# Edits to a nanobody against a GP-PDE domain-containing protein

The target is a GP-PDE domain-containing protein from Synechococcales, possibly a single domain of it: MPYISPDSNTDRVFNNADSFAMVFDATWRKLTEKNTYETQNEKIISALDAMSDHPFMISSPETARQVATFRIRLLELD

The starting binder is a nanobody (VHH) of 114 residues: QVQLVESGGGLVQAEGSLRLSCLVSGDISSAVSMGWYRQAPGKQREFVARIGSNGDTKYADSVRGRFTISKDNSKKTLYLQMGSLQPEDTAVYYCRLLTLKFYWGQGTQVTVSS

Predicted complex (target, then binder):
């Protein structure tokens, strides 16, 4: 109740870093498949912008950016 | 230094309309998107609408069909046209600019009376 309550699919939209990370990974993969012309910083911001409605992005945007950076390092290792 | 100033809020009766404006000062050459958010008393701030630099838009389900986001790049101004307003739309409305950083305005109060 305190963060969000879309009925049966709450674990993807909870206001916490793990919920954010799960959605971020999926978003990042989709952007990587669709477009290779952005710098990494532009791609990060595009991914965060795509998650503009995520509660963690709304409440803690600078922390969300830090989490995103960490996820990218784990996913790509380059 | 970027600054965002919202205006156009006020008191309006249910089913009424308002147009919010957000004037951006400073360098917006790296802007990715702009958006509107709102926070009602006792609730967390929530997404309302965003518009990307390429003009693509997204709306919260609760406002889709009633609100329209738009921008005028020459005036560095973001707009939110709000129609069919309901008491549940009562909130402080915030403008957001997304570049490599996040910028927020100080908000404008919208009050919808029944």
């Amino acid at each position: 109740m305190p963060y969000i309550s879309p009925d049966s699919n709450t674990d993807r939209v909870f206001n916490n870093a793990d919920s954010f990370a799960m959605v971020f990974d999926a978003t990042w993969r989709k952007l990587t498949e669709k477009n290779t012309y952005e710098t990494q910083n532009e791609k990060i911001i595009s991914a965060l912008d795509a998650m503009s409605d995520h509660p963690f992005m709304i409440s803690s945007p600078e922390t969300a950016r830090q989490v995103a950076t960490f996820r990218i390092r784990l996913l790509e290792l380059d | 230094q970027v600054q965002l100033v919202e205006s156009g809020g006020g008191l309006v009766q249910a089913e009424g309309s308002l147009r919010l404006s957000c004037l951006v000062s400073g360098d917006i050459s790296s802007a990715v998107s702009m958006g509107w958010y709102r926070q009602a008393p006792g609730k967390q701030r929530e997404f309302v609408a965003r518009i990307g630099s390429n003009g693509d838009t997204k709306y919260a389900d609760s406002v889709r069909g009633r609100f329209t986001i738009s921008k005028d790049n020459s005036k560095k101004t973001l707009y939110l046209q709000m129609g069919s307003l309901q008491p549940e739309d009562t909130a402080v409305y915030y403008c957001r600019l997304l570049t490599l950083k996040f910028y927020w305005g100080q908000g404008t109060q919208v009050t919808v009376s029944s």

Numbering is sequential along each chain and follows no antibody scheme. The site is largely helical, with the hydrophobic target residues Ile45, Met57, Ile58 and Pro61 alongside polar Ser52 and charged Asp49, Asp53, Glu62 and Arg65. The binder engages it with all three CDR loops and part of its framework. All structures and binding outcomes here are computed, and none has been tested experimentally.

Each round edits the baseline, the best design so far. Edited residues always belong to the binder, and their contact partners to the target.

## Round 1: T99S, F102D

In CDR3, Thr99 grazes target Ile45, while Phe102 rests against Met57, Pro61 and Glu62. The variant is predicted to bind better, and both edits enter the baseline.

Ser99 makes a backbone hydrogen bond to Arg65, and Asp102 keeps only the Pro61 contact. Binder Arg96 exchanges its salt bridge to Asp49 and its original Ser52 bond for hydrogen bonds to the backbone of Ser52 and Met57. This rearrangement may explain the gain, but neither edit can be credited alone.

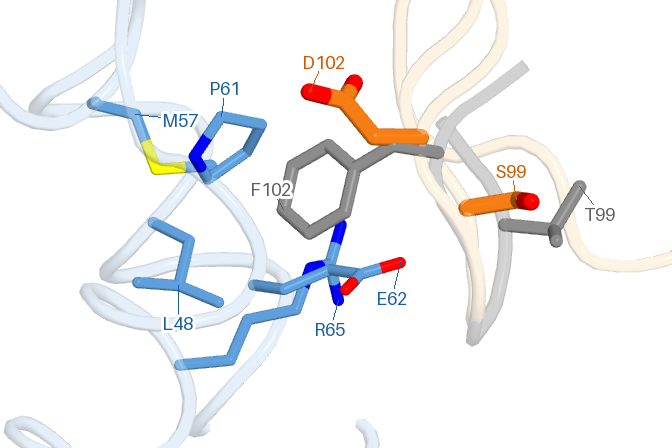
F102D and T99S near Met57, Pro61 and Arg65, with old side chains gray, new ones orange and target residues blue. In every panel, a dashed line is a polar contact in that particular model; a bond that most other predictions lack is treated as absent in the text.

## Round 2: S33Y, K58H, R96Y, S99E

Ser33 in CDR1 hydrogen-bonds to Asp49, and Lys58 in CDR2 pairs with Asp53. Arg96 and Ser99 hold their bonds from round 1. Predicted binding deteriorates sharply.

The variant has no reliable placement on the target. Removing two positive charges and adding a negative one probably suits this acidic surface poorly.

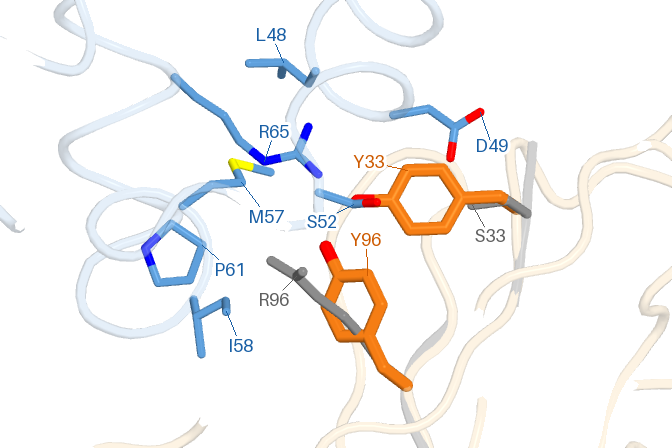
R96Y and S33Y, overlaid on the baseline pose near target Asp49, Ser52 and Met57.

## Round 3: V32T, R50Y, S99P, K101R

Val32 lies against Ile45 and Asp49, and Arg50 forms a salt bridge with Asp49. Ser99 bonds to Arg65, which Lys101 only brushes. Introducing these edits brings a steep decline in predicted binding.

No dependable complex emerges. Tyrosine cannot replace the salt bridge, and proline restricts the CDR3 backbone, so either could contribute.

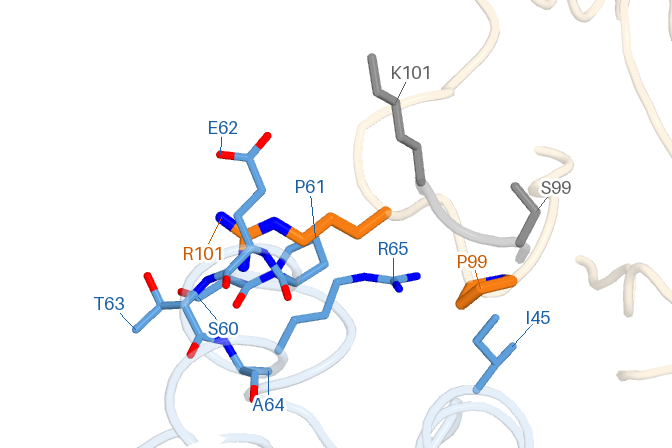
K101R and S99P, overlaid on the baseline pose near target Pro61, Glu62 and Arg65.

## Round 4: R96I, L98I

Arg96 bonds to the target backbone at Ser52 and Met57, and Leu98 leans on Asp49. Relative to the baseline, the pair is predicted to strongly disfavor complex formation.

The binding geometry becomes uncertain. Isoleucine's side chain cannot donate hydrogen bonds, which makes R96I the likelier cause, since L98I changes only the shape of a hydrophobic group.

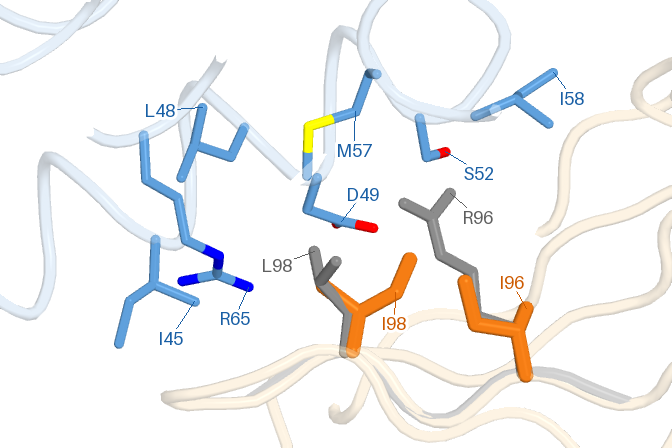
L98I and R96I, overlaid on the baseline pose near target Asp49, Ser52 and Met57.

## Round 5: V32L, S33R, L98W, S99A

Val32, Ser33 and Leu98 gather around target Asp49, and Ser99 bonds to Arg65. This variant is expected to bind far worse and is dropped.

Its orientation is unresolved. Larger side chains may crowd Asp49, outweighing any attraction from the added arginine.

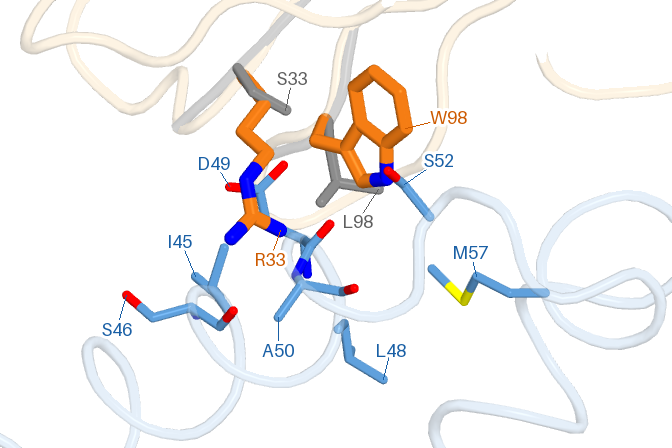
L98W and S33R, overlaid on the baseline pose near target Ile45 and Asp49.

## Round 6: R96K, K101R

Arg96 bonds to the backbone of Ser52 and Met57, whereas Lys101 has only a marginal contact with Arg65. Modelled binding deteriorates greatly.

Lys96 merely skims Met57, and Arg101 remains marginal. Binder Asp102 leaves Pro61 for a salt bridge with Arg65, and binder Phe47 gains contact with Ser52. Because charge is conserved, the loss suggests that position 96 needs arginine's reach and branched hydrogen-bonding group, although K101R may share responsibility.

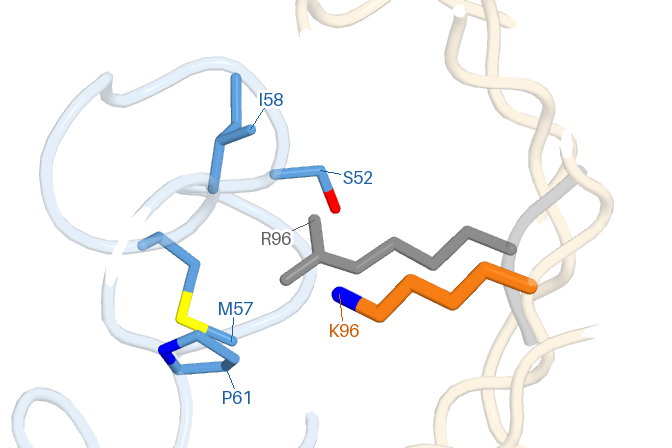
R96K near target Ser52, Met57, Ile58 and Pro61.

## Round 7: R50H, R96N, L98Y, D102Y

Arg50 and Leu98 contact Asp49, Arg96 bonds to the target backbone, and Asp102 touches Pro61. Making these edits yields a decline in predicted binding.

The binder adopts a different pose. His50 meets Ser19 and Met22, Tyr98 meets Val23 and Thr27, and Tyr102 lies against Met51, Asp53 and His54. Asn96 has no lasting partner. Losing both arginines plausibly releases the binder from its original position.

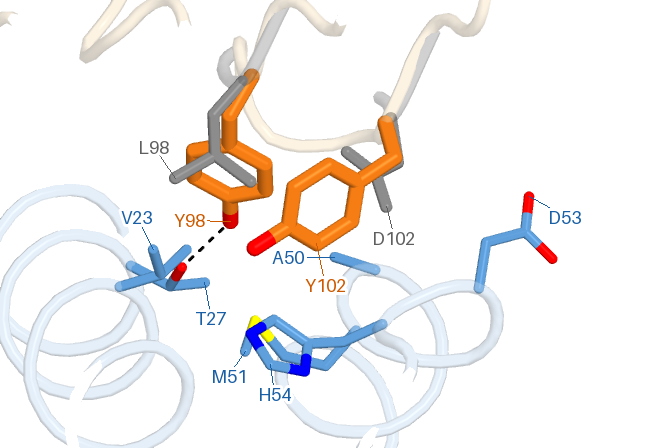
L98Y and D102Y near target Val23, Thr27, Met51 and His54, with the old binder overlaid on the new pose.

## Round 8: S53V, S99T

Binder Ser53 in CDR2 has no persistent target contact, and Ser99 bonds to Arg65 through its backbone. The edits seem to leave predicted complex formation essentially unaffected, and the baseline stands.

Val53 also stays clear of the target, Thr99 keeps the backbone bond, and binder Asp102 gains a salt bridge with Arg65. Serine and threonine, both small hydroxyl-bearing residues, appear interchangeable here.

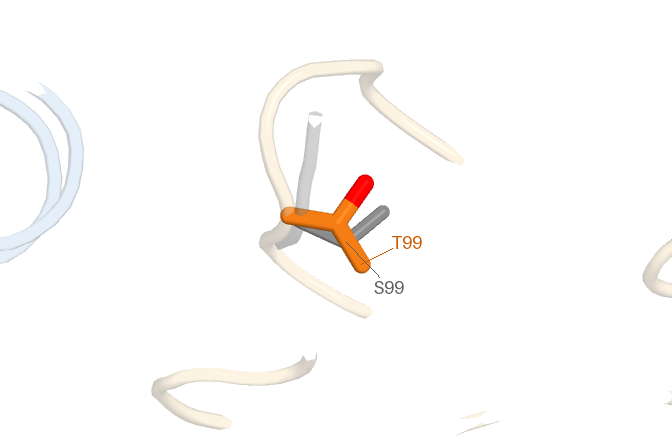
S99T, with no target residue close enough to be drawn.

## Round 9: V32K, S33R, R50Y, D102Q

Val32, Ser33 and Arg50 all engage Asp49, while Asp102 contacts Pro61. The variant is predicted to bind far worse and is discarded.

It finds no convincing position. New positive charges in CDR1 apparently cannot substitute for Arg50, perhaps because long side chains fit poorly where small ones sat.

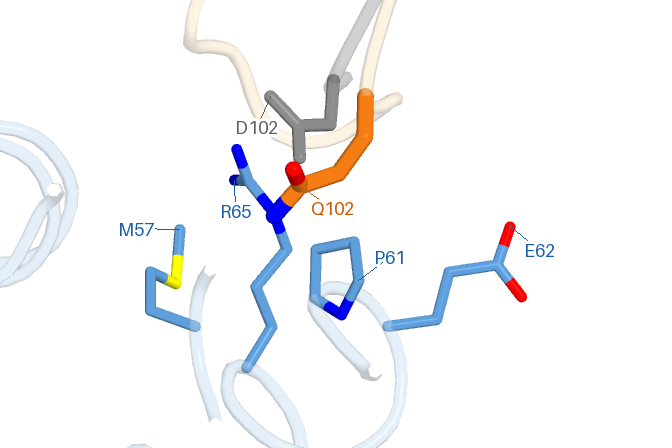
D102Q, overlaid on the baseline pose near target Pro61, Glu62 and Arg65.

## Round 10: S33H, R96F, L98R, S99I

Ser33 and Leu98 contact Asp49, Arg96 bonds to Ser52 and Met57, and Ser99 bonds to Arg65. Computed binding falls markedly.

The arrangement of the complex is unclear. Phenylalanine cannot reproduce the hydrogen bonds of Arg96, and an arginine at position 98 does not appear to compensate.

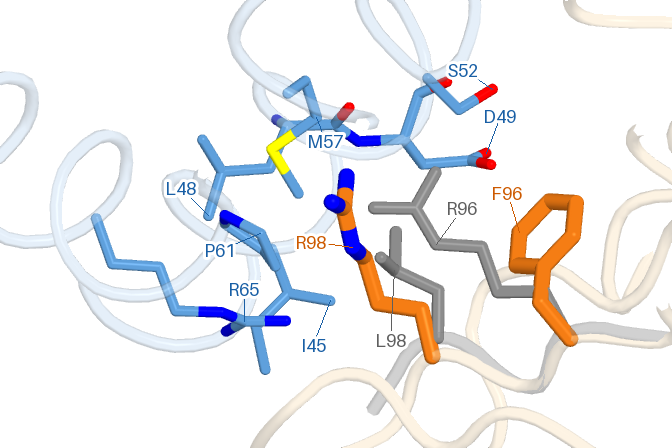
L98R and R96F, overlaid on the baseline pose near target Asp49, Ser52 and Met57.

## Round 11: V32L, L98A, S99A, D102G

Val32 touches Ile45 and Asp49, Leu98 touches Asp49, Ser99 bonds to Arg65, and Asp102 meets Pro61. Introducing the set produces a large decline in expected binding.

No trustworthy binding mode is found. Trimming CDR3 side chains probably removes packing surface, and glycine may loosen the loop.

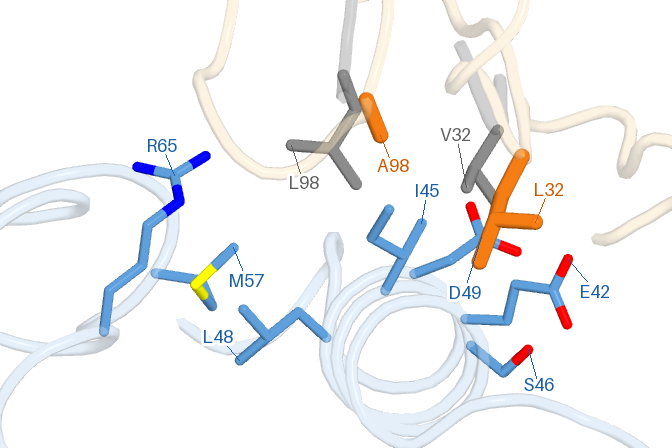
L98A and V32L near target Ile45, Leu48 and Asp49.

## Round 12: R96W, L100M

Arg96 holds the target backbone, while Leu100 lies against Ile45 and makes a backbone hydrogen bond to Arg65. Relative to the baseline, these edits are predicted to heavily disfavor association.

The binder cannot be placed with confidence. Methionine could in principle retain the backbone bond, so suspicion falls mainly on the rigid, uncharged tryptophan.

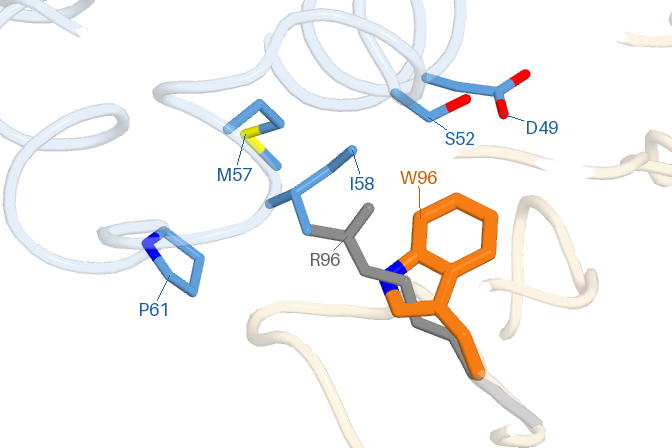
R96W, overlaid on the baseline pose near target Ser52, Met57 and Ile58.

## Round 13: V32Q, S33T, R96Y, D102N

Val32 and Ser33 sit at Asp49, Arg96 at Ser52 and Met57, and Asp102 at Pro61. The variant is modelled as binding far worse and is set aside.

Its contacts cannot be assigned reliably. The loss of Arg96 is again a plausible cause, and glutamine may cover target Ile45 less well than valine.

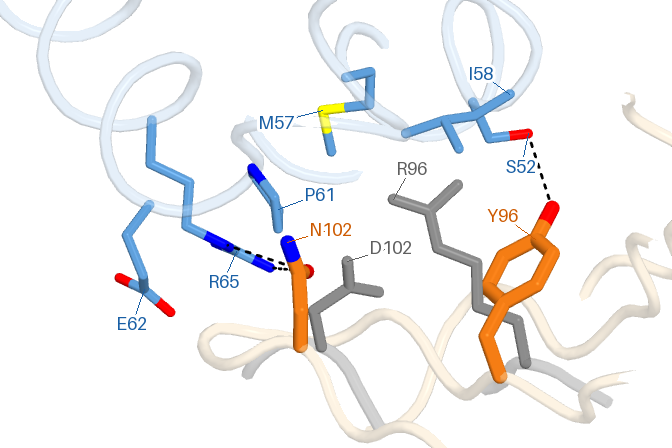
D102N and R96Y near target Ser52, Met57 and Pro61.

## Round 14: S99W, D102L

Ser99 bonds to Arg65 and Asp102 rests on Pro61. Predicted binding deteriorates severely after these edits.

No well-defined complex results. Leucine might be expected to suit Pro61, but tryptophan could distort CDR3, and the two effects cannot be separated.

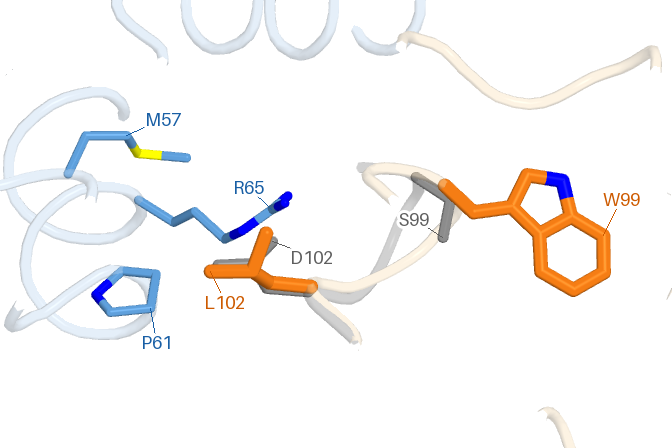
S99W and D102L, overlaid on the baseline pose near target Met57, Pro61 and Arg65.

## Round 15: S99Q, D102E

The same Arg65 and Pro61 contacts are involved, now with longer polar replacements. Their introduction gives a large drop in predicted binding.

The pose is too uncertain for contacts to explain the result. Since glutamate preserves the charge, side-chain length or the lost hydroxyl at position 99 may matter.

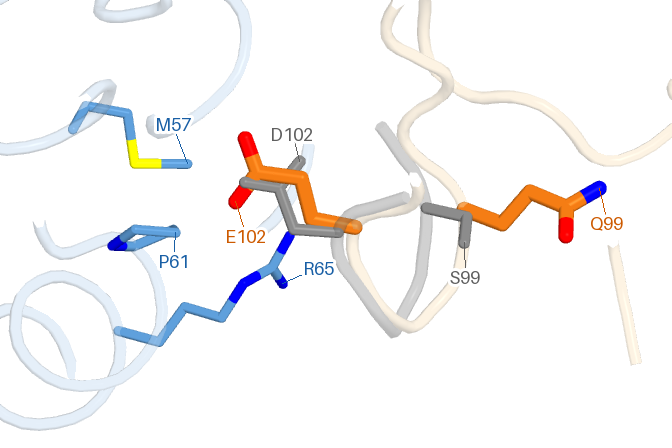
D102E and S99Q, overlaid on the baseline pose near target Met57, Pro61 and Arg65.

## Round 16: V32S, L98F, L100F, K101R

Val32 and Leu100 cover Ile45, Val32 and Leu98 touch Asp49, and Lys101 skims Arg65. Relative to the baseline, the edits seem to disfavor the modelled complex.

Ser32 hydrogen-bonds to Asp49 but leaves Ile45. Phe98 spreads across Ile45, Leu48, Asp49 and Met57, while Phe100 adds Asn41 and keeps the backbone bond to Arg65. Arg101 stays peripheral, and binder Asp102 loses Pro61. The broader contacts do not explain the decline, though the rings may strain the loop.

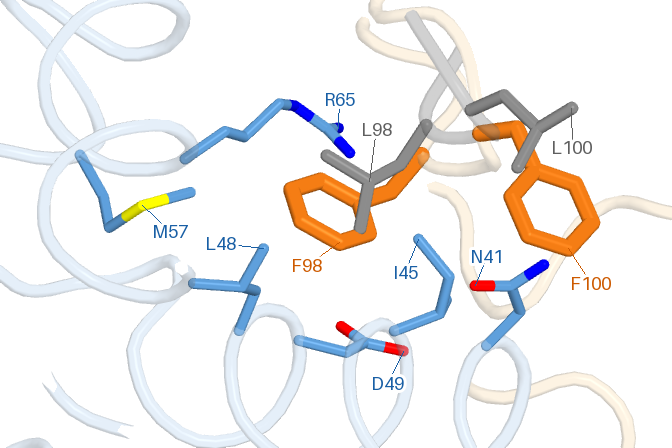
L98F and L100F near target Asn41, Ile45, Leu48 and Met57.

## Round 17: N54S, L98I, K101S, D102F

Asn54 in CDR2 has no stable partner, Leu98 touches Asp49, Lys101 grazes Arg65, and Asp102 contacts Pro61. The variant is predicted to bind better, and all its edits enter the baseline.

Ser54, Ile98 and Ser101 keep their predecessors' contact patterns, while Phe102 spans Met57, Pro61, Glu62 and Arg65. Elsewhere in the binder, Arg96 loses its Ser52 bond, Ser99 its Arg65 bond, and Leu100 its Ile45 contact.

The ring may help by covering a hydrophobic patch, and removing Lys101 may ease repulsion from Arg65. However, round 1 improved while removing Phe102, so its value may depend on its neighbors.

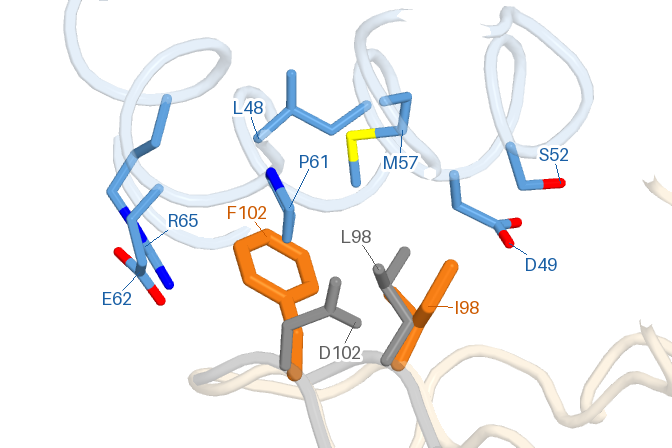
D102F and L98I near target Asp49, Met57, Pro61 and Arg65.

## Round 18: R50S, R96S, S99D, F102L

Arg50 pairs with Asp49, Arg96 bonds to the Met57 backbone, Ser99 brushes Ile45, and Phe102 covers the Pro61 patch. Predicted binding deteriorates greatly.

The variant has no credible placement. Replacing both arginines and adding an aspartate probably undermines recognition of the acidic site.

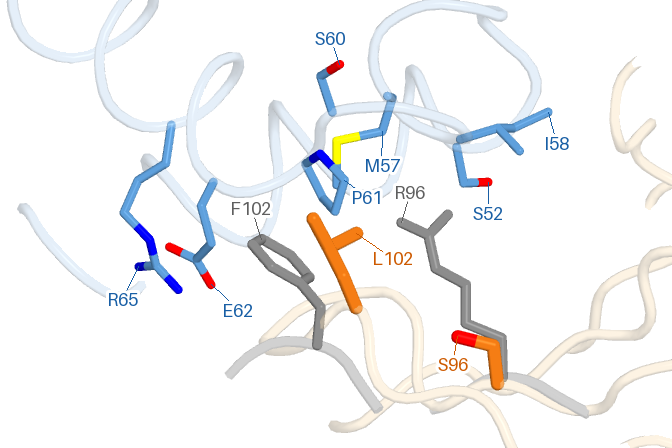
F102L and R96S, overlaid on the baseline pose near target Ser52, Met57 and Pro61.

## What the target wants from a binder

The best design comes from round 17: QVQLVESGGGLVQAEGSLRLSCLVSGDISSAVSMGWYRQAPGKQREFVARIGSSGDTKYADSVRGRFTISKDNSKKTLYLQMGSLQPEDTAVYYCRLISLSFYWGQGTQVTVSS

It differs from the start by N54S, L98I, T99S and K101S, with Phe102 restored. It is predicted to bind far better than the starting nanobody, with moderate confidence in the interface.

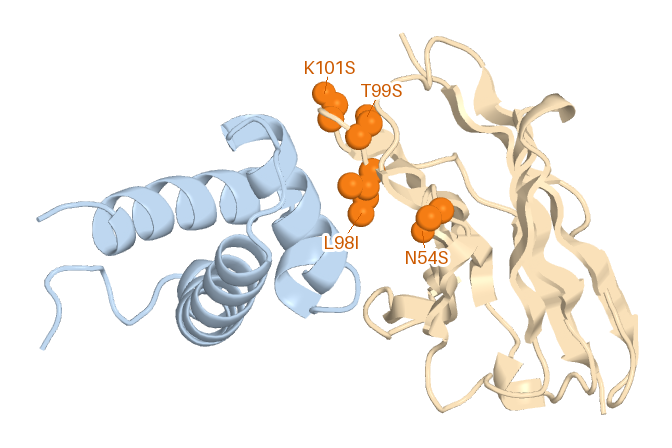
The final complex, with the target pale blue, the binder pale orange and side chains that differ from the start as orange spheres.

The predictions favor positive charges opposite the target's aspartates, with binder Arg50 at Asp49 and Lys58 at Asp53. They also favor Arg96, which bonds to the Met57 backbone. Every variant replacing it fares worse, even with lysine, although each carries other edits.

Around Asp49, the preferred binder residues are compact Val32, hydrogen-bonding Ser33, and leucine or isoleucine at 98. Position 99 suits serine or threonine, and Leu100 supplies a backbone bond to Arg65. At 102, phenylalanine covers the Pro61 patch, though aspartate works in another context. The unedited framework residues Tyr37, Arg45 and Trp104 lie against target Ile58.

The predictions argue against removing the arginines at 50 and 96, crowding Asp49 with bulky side chains, or enlarging position 99. Because edits came in groups, these preferences remain inferences.